Q: The target is a bacterial RNA-binding protein, or possibly one domain of it: MCQMNVVLKKNGGQEKIMENVTHLEVTGEGVLVSTFFEDPKLVKSAWVKSIDFLGGTVTLNKKAADNG

The starting binder is an antibody Fv, numbered sequentially along each chain: VH: QVQLVQSGAEVKKPGASVKVSCKASGYLVKYAYINWMRQAPGQGLEWMGWIKFRNGETTYADKFQGRVTFTLDTSISTAYMELSRLRSDDTAVYYCARSYPFNFGYFKYWGQGTLVTVSS VL: DVVMTQSPLSLPVTLGQPASISCRSSQSLLSIYGLNVLHWYLQKPGQSPQLLIYLASNRASGVPDRFSGSGSGTDFTLKISRVEAEDVGVYYCMQTLQEPYTFGQGTKLEIK

Backbone model:
Amino acid sequence: MCQMNVVLKKNGGQEKIMENVTHLEVTGEGVLVSTFFEDPKLVKSAWVKSIDFLGGTVTLNKKAADNG
Amino acid sequence: QVQLVQSGAEVKKPGASVKVSCKASGYLVKYAYINWMRQAPGQGLEWMGWIKFRNGETTYADKFQGRVTFTLDTSISTAYMELSRLRSDDTAVYYCARSYPFNFGYFKYWGQGTLVTVSS
Amino acid sequence: DVVMTQSPLSLPVTLGQPASISCRSSQSLLSIYGLNVLHWYLQKPGQSPQLLIYLASNRASGVPDRFSGSGSGTDFTLKISRVEAEDVGVYYCMQTLQEPYTFGQGTKLEIK
Repeated sequence: MCQMNVVLKKNGGQEKIMENVTHLEVTGEGVLVSTFFEDPKLVKSAWVKSIDFLGGTVTLNKKAADNG
Repeated sequence: QVQLVQSGAEVKKPGASVKVSCKASGYLVKYAYINWMRQAPGQGLEWMGWIKFRNGETTYADKFQGRVTFTLDTSISTAYMELSRLRSDDTAVYYCARSYPFNFGYFKYWGQGTLVTVSS
Repeated sequence: DVVMTQSPLSLPVTLGQPASISCRSSQSLLSIYGLNVLHWYLQKPGQSPQLLIYLASNRASGVPDRFSGSGSGTDFTLKISRVEAEDVGVYYCMQTLQEPYTFGQGTKLEIK
């Protein structure tokens, strides 16, 4: 069973979003992730930066909420 | 906090229709399915089908095909179940329940139920 | 359709004693992912059903650890290690492996 860890890139590191992810969906609102056992989680305004198939990790980046 | 709030009890005559509402609130309702069940007095639970909040796609159990219609008003996060050509054996408490397909569709969140009484 | 059969249909239990409810399906509930798609609900008097156990053995949030589920394939069991007064109601198993989703007939648990 292919299971991925999903992390969010942050200043100075990464935030763990969810382990053992079995469903990931890119939506207009962000990235939706879920396992078989947990309610889904939406990472708002996120996009998939990279997928490391060997390491089993999906890295997300988040669109900044500023007006810069 | 996830909640499902249903419309109040209804008394109908045979041959009429009933429309029960289920207002869904809380996190990620847009990605959920709303399932409908009924329970006749003193009897067990019976699944009637589901509707996807995201796109209005529906599935109906064969027993109810042709008599039941599920609809949505996404602007107020509300699902509807309409049952037509009512018979006395349609007297039951009708429940909505929220599920997600990604985790095999178990029903964690239920509405409070709506009693529909069909009598002449 | 998958037929779900519960036994017993009536279960009188002394407070503090264990209780066990059986659910048998007419077809295997084992998914291609190796998970058994069988759930347990409790309907207390006058209330909506509430989820107890999902995917055969996973306890729902807020459910006391005296409740446990086991089984695979076609035979499933819900156990209550020490029955309390608040456990009174009707217990249902349900499968969601294939449509139509189907429930067992219910097991009414009462304190004798």

Where do they meet?

A: At the target's loop from Phe36 to Pro40 and the neighbouring strands. Binder residues carry VH or VL; all others are the target's. Structures and binding changes alike are computed predictions, not measurements.

Q: VL Thr96 and VL Tyr101, in CDR-L3, make no steady target contact. Following VL Thr96→Ser + VL Tyr101→His, how does binding compare with the start?

A: It is predicted to be comparable. Neither new residue engages the target, and the start remains the reference, the best design so far, on which each candidate is built.

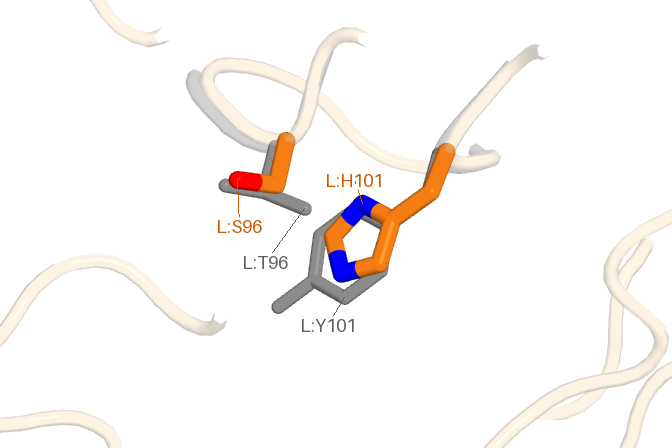
VL Thr96→Ser + VL Tyr101→His, with old side chains gray and new ones orange; target residues, otherwise blue, are too distant to appear. These views use one predicted model apiece and draw its polar contacts as dashes; only those that persist from model to model count as bonds in the text.

Q: Framework residue VL Tyr54 lies against Phe37 and hydrogen-bonds to its backbone. How does VL Tyr54→Arg alter the interaction?

A: The modelled interaction is about the same, so the reference stays. Arginine reproduces both contacts.

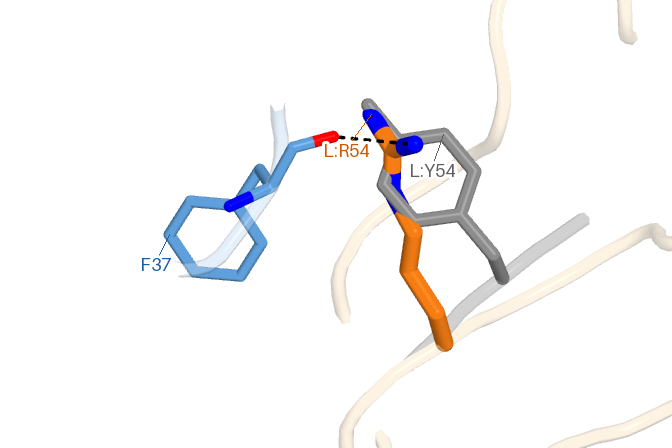
VL Tyr54→Arg beside target Phe37.

Q: VH Tyr106, in CDR-H3, hydrogen-bonds to Phe37's backbone. How does VH Tyr106→Arg change binding?

A: It boosts predicted binding, and this candidate becomes the reference. Arginine bonds to the backbones of both Phe36 and Phe37 and rests against Phe37. Its reach and multiple hydrogen-bond donors probably suit this loop.

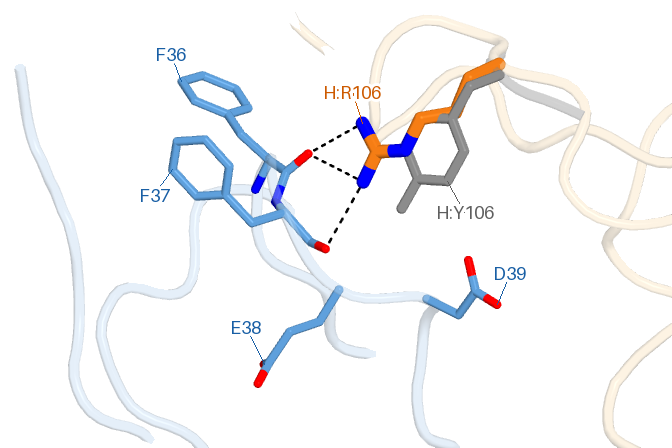
VH Tyr106→Arg with target Phe36, Phe37, Glu38 and Asp39.

Q: VH Arg106 holds that loop, while VH Val29 in CDR-H1 has no steady contact. Does VH Val29→Ile + VH Arg106→Pro retain less affinity than the reference?

A: Yes, it is expected to retain less. Neither new residue holds the target. Proline cannot donate arginine's hydrogen bonds, a likely cause, though the two substitutions are not separated.

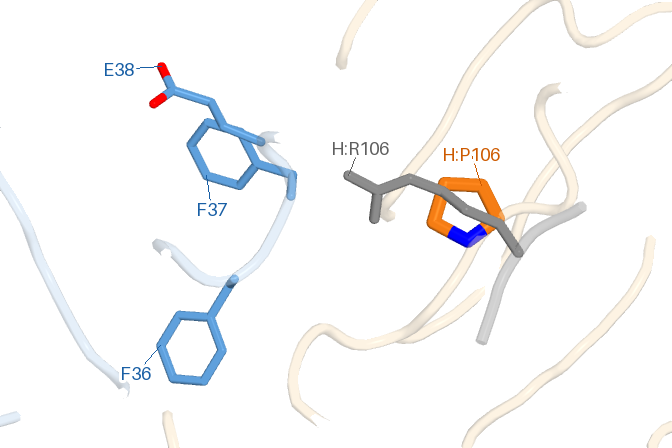
VH Arg106→Pro with target Phe36, Phe37 and Glu38.

Q: VH Leu28 in CDR-H1 touches Pro40, Lys41 and Leu42; VH Phe102 in CDR-H3 touches His23, Leu32 and Pro40. Does VH Leu28→Thr + VH Phe102→Trp outperform the reference?

A: No, it is predicted to underperform. Tryptophan keeps the ring's contacts and adds a hydrogen bond to His23, but threonine reaches only Pro40. Losing leucine's nonpolar coverage may be the cost, although this pair alone cannot show that.

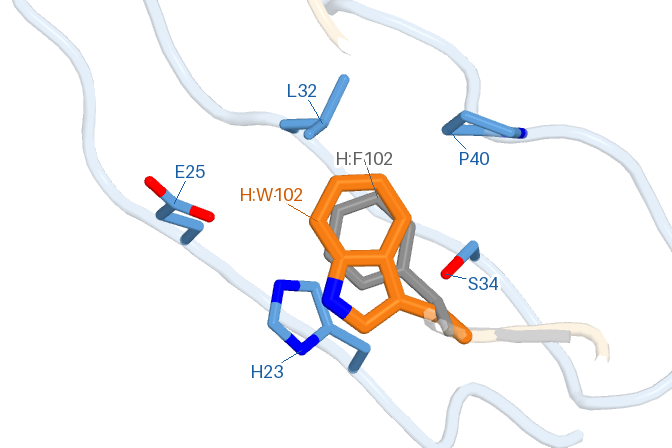
VH Phe102→Trp among target His23, Glu25, Leu32, Ser34 and Pro40.

Q: VL Asn58, in CDR-L2, rests against Phe37. After VL Asn58→Ser, how does binding compare?

A: Predicted binding is comparable, and asparagine stays. Serine only grazes Phe37, suggesting that this contact contributes little.

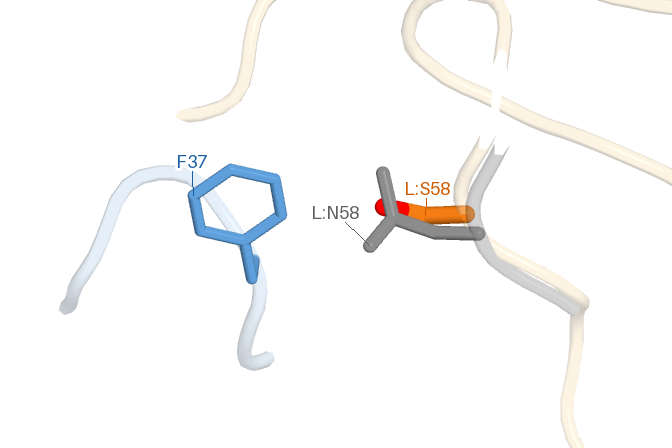
VL Asn58→Ser near target Phe37.

Q: VH Phe104, in CDR-H3, leans on Phe36. What does VH Phe104→Leu do to the interaction?

A: It leaves the computed interaction essentially unaltered and is not kept. Leucine also meets Phe36, so a nonpolar side chain without a ring seems sufficient.

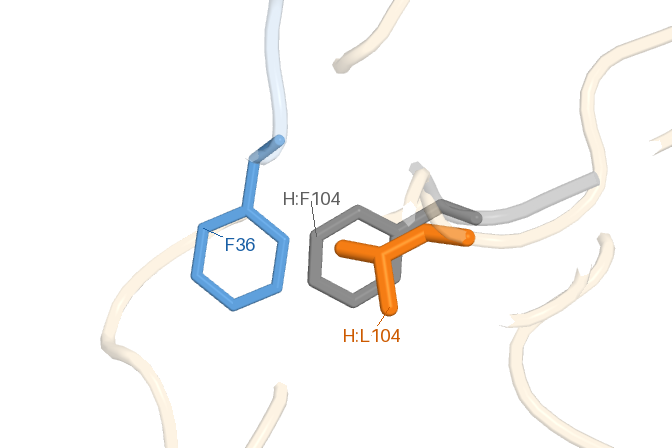
VH Phe104→Leu beside target Phe36.

Q: VH Tyr100, also in CDR-H3, covers Asp39 and Pro40. How does VH Tyr100→Lys change binding?

A: It erodes predicted binding. Lysine keeps both contacts and adds a salt bridge to Asp39, but VH Phe102 loses Leu32 and Pro40, and VH Asn103 loses Phe36. The ring may brace the binder's loop.

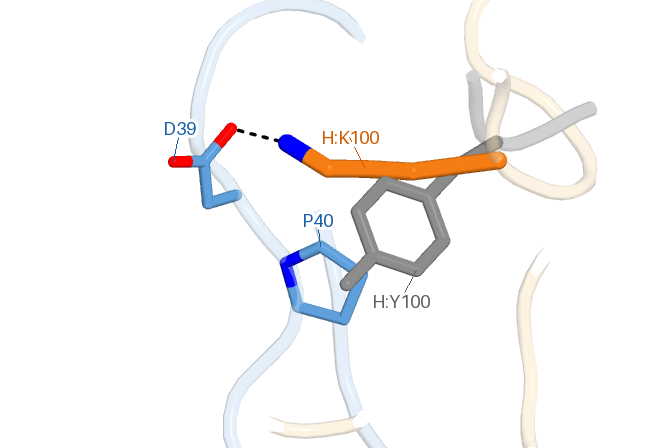
VH Tyr100→Lys with target Asp39 and Pro40.

Q: VH Phe102 sits against His23, Leu32 and Pro40. Does VH Phe102→Tyr retain less affinity?

A: No, it is predicted to hold more, and becomes the reference. Tyrosine keeps those partners and also touches Ser34, perhaps because its hydroxyl extends the ring across a partly polar patch.

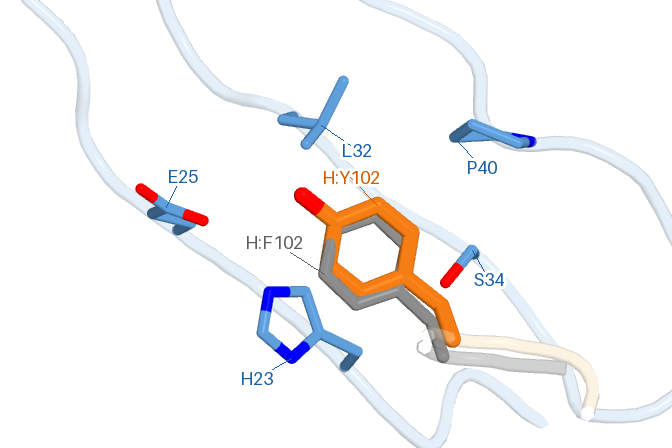
VH Phe102→Tyr among target His23, Glu25, Leu32, Ser34 and Pro40.

Q: VH Tyr102 now covers that patch, and VH Arg106 grips the backbone at Phe36 and Phe37. Does VH Tyr102→Pro + VH Arg106→Thr outperform the reference?

A: No, its modelled binding is far worse. Proline touches only His23, threonine merely brushes Phe36, and VH Asn103 loses its hydrogen bonds to Glu38 and Asp39. Two anchors probably go at once, with neither's share isolated.

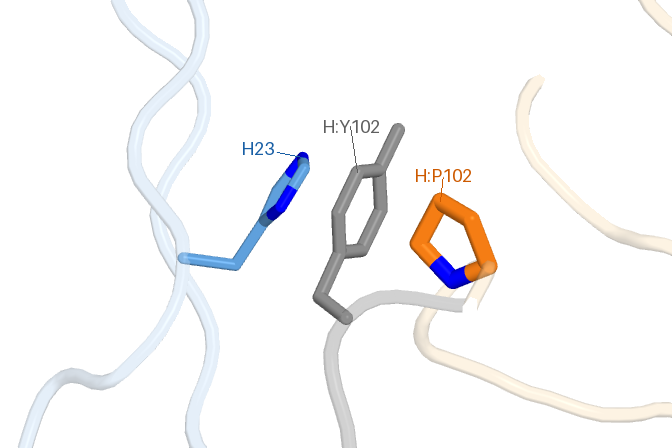
VH Tyr102→Pro near target His23, with the old binder overlaid on the new pose.

Q: VH Arg54, in CDR-H2, forms a salt bridge with Glu25. Following VH Arg54→Glu, how does the candidate compare?

A: It is expected to bind worse than the reference. A negative charge now sits near Glu25, presumably replacing attraction with repulsion.

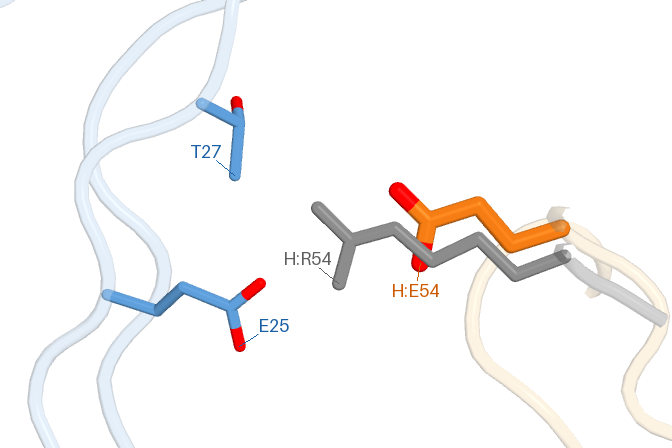
VH Arg54→Glu with target Glu25 and Thr27.

Q: VH Phe107 in CDR-H3 has no steady contact, while VL Tyr54 touches Phe37 and bonds to its backbone. How does VH Phe107→Pro + VL Tyr54→Arg alter the interaction?

A: The predicted interaction is enhanced, and both substitutions enter the reference. Arginine keeps the Phe37 contacts and adds a salt bridge to Glu38, while VH Tyr109 engages Asp39. Proline makes no steady contact but may reshape CDR-H3. Since VL Tyr54→Arg alone is neutral in the starting design, the gain may depend on proline or on the intervening substitutions.

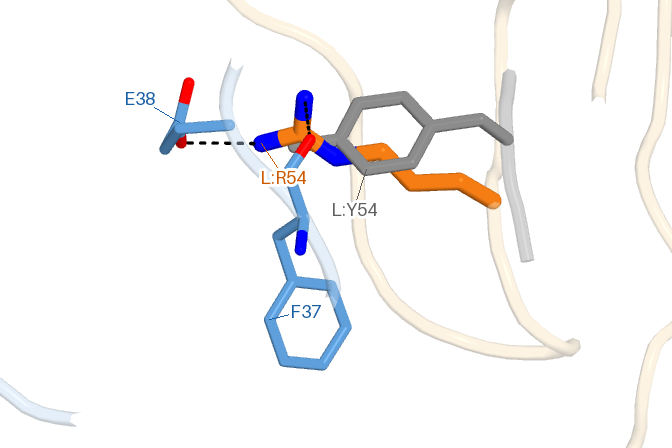
VL Tyr54→Arg with target Phe37 and Glu38.

Q: VH Tyr31, in CDR-H1, lies on Thr27 and Leu32 and hydrogen-bonds to Glu29. What does VH Tyr31→Ser do to binding?

A: It erodes modelled binding. Serine just skims Leu32, and VH Tyr27 and VH Leu28 lose contacts too. Although others form elsewhere, the large ring seems to help seat this loop.

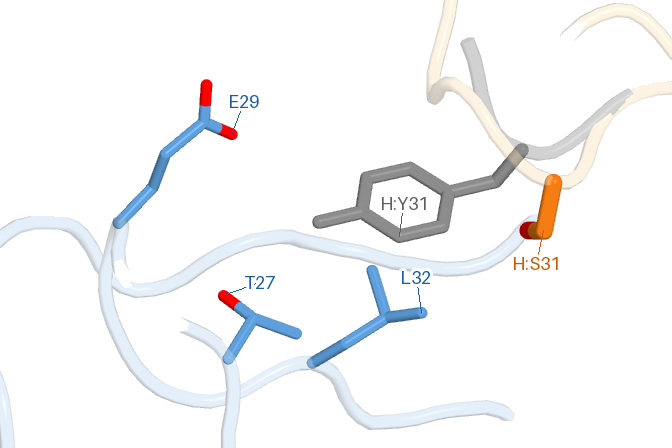
VH Tyr31→Ser with target Thr27, Glu29 and Leu32.

Q: VH Tyr100 still covers Asp39 and Pro40. Does VH Tyr100→Trp retain less affinity?

A: No, predicted affinity is about the same, and tyrosine stays. Tryptophan keeps both contacts and hydrogen-bonds to Asp39. Taken with lysine's result, this suggests that a ring matters more than an extra polar bond.

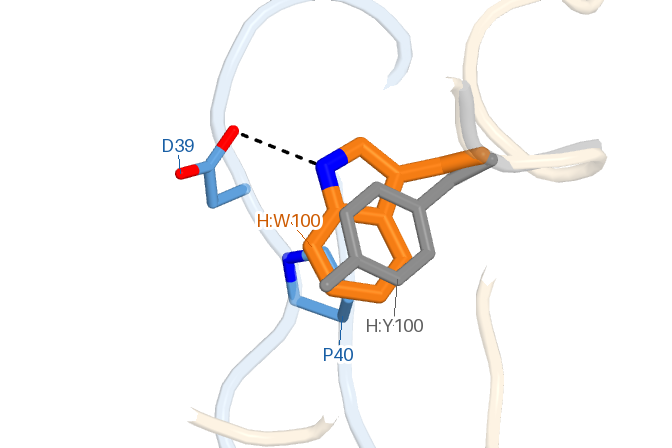
VH Tyr100→Trp with target Asp39 and Pro40.

Q: VL Asn58 still touches Phe37. Does VL Asn58→Tyr outperform the reference?

A: No, computed performance is on par, so it is not kept. Tyrosine also meets Phe37, and the position appears tolerant of size.

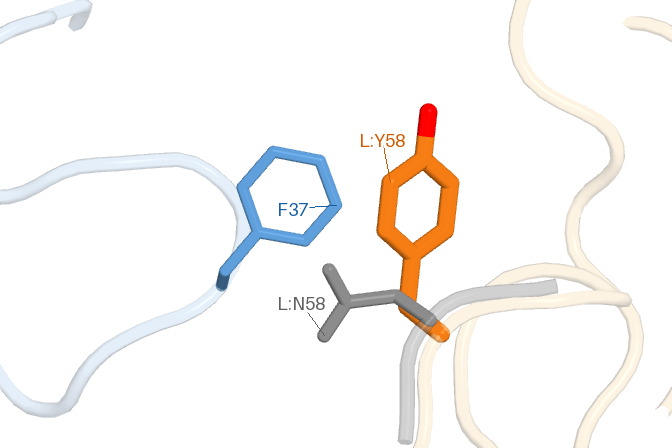
VL Asn58→Tyr beside target Phe37.

Q: VH Tyr102 contacts His23, Leu32, Ser34 and Pro40. Following VH Tyr102→Trp, how does binding compare?

A: It is predicted to be comparable, so tyrosine remains. Tryptophan covers the same residues and hydrogen-bonds to His23. That tolerance points to VH Leu28→Thr as the likelier liability in the earlier pair, though the backgrounds differ.

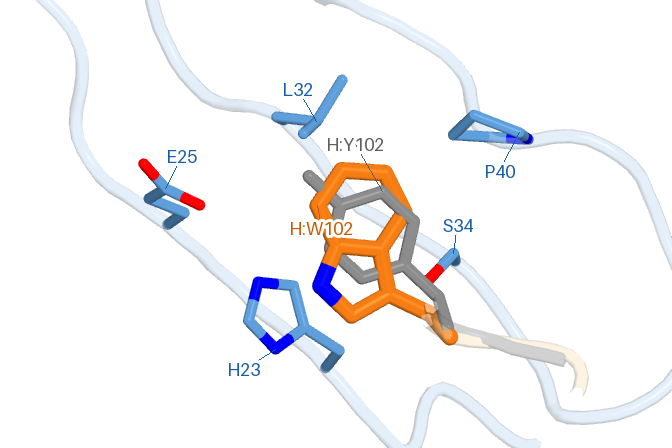
VH Tyr102→Trp among target His23, Glu25, Leu32, Ser34 and Pro40.

Q: Which design ranks best overall?

A: The one carrying VH Phe102→Tyr + VH Tyr106→Arg + VH Phe107→Pro + VL Tyr54→Arg: VH: QVQLVQSGAEVKKPGASVKVSCKASGYLVKYAYINWMRQAPGQGLEWMGWIKFRNGETTYADKFQGRVTFTLDTSISTAYMELSRLRSDDTAVYYCARSYPYNFGRPKYWGQGTLVTVSS VL: DVVMTQSPLSLPVTLGQPASISCRSSQSLLSIYGLNVLHWYLQKPGQSPQLLIRLASNRASGVPDRFSGSGSGTDFTLKISRVEAEDVGVYYCMQTLQEPYTFGQGTKLEIK

It is predicted to bind far better than the start, with moderate confidence in the modelled interface.

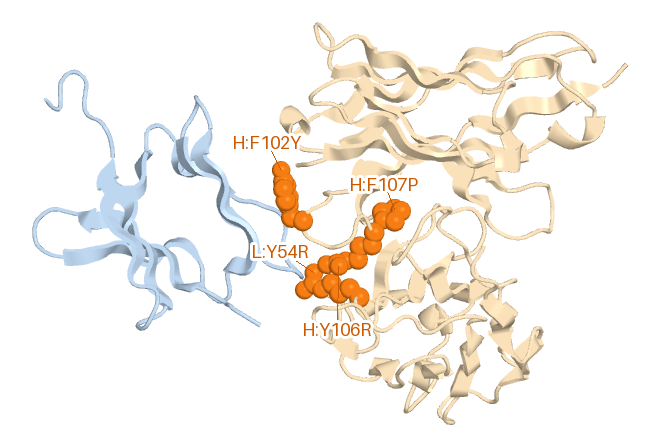
The final complex, target pale blue and binder pale orange, with side chains that differ from the start as orange spheres.

Q: What does this target want from a binder?

A: The predictions favor a grip on the target's loop: arginine at VH 106 for the backbone of Phe36 and Phe37, with nonpolar side chains such as VH Phe104 against Phe36. Arginine at VL 54, reaching Glu38, is favored together with proline at VH 107.

They also favor aromatic coverage, with tyrosine or tryptophan at VH 100 and VH 102 and tyrosine at VH 31. VH Leu28 probably matters along Pro40 to Leu42, and VH 54 suits a positive charge facing Glu25. VL 58 is forgiving.

They argue against an acid facing Glu25, against trading rings for serine at VH 31 or lysine at VH 100, and especially against shortening VH 102 and VH 106 together.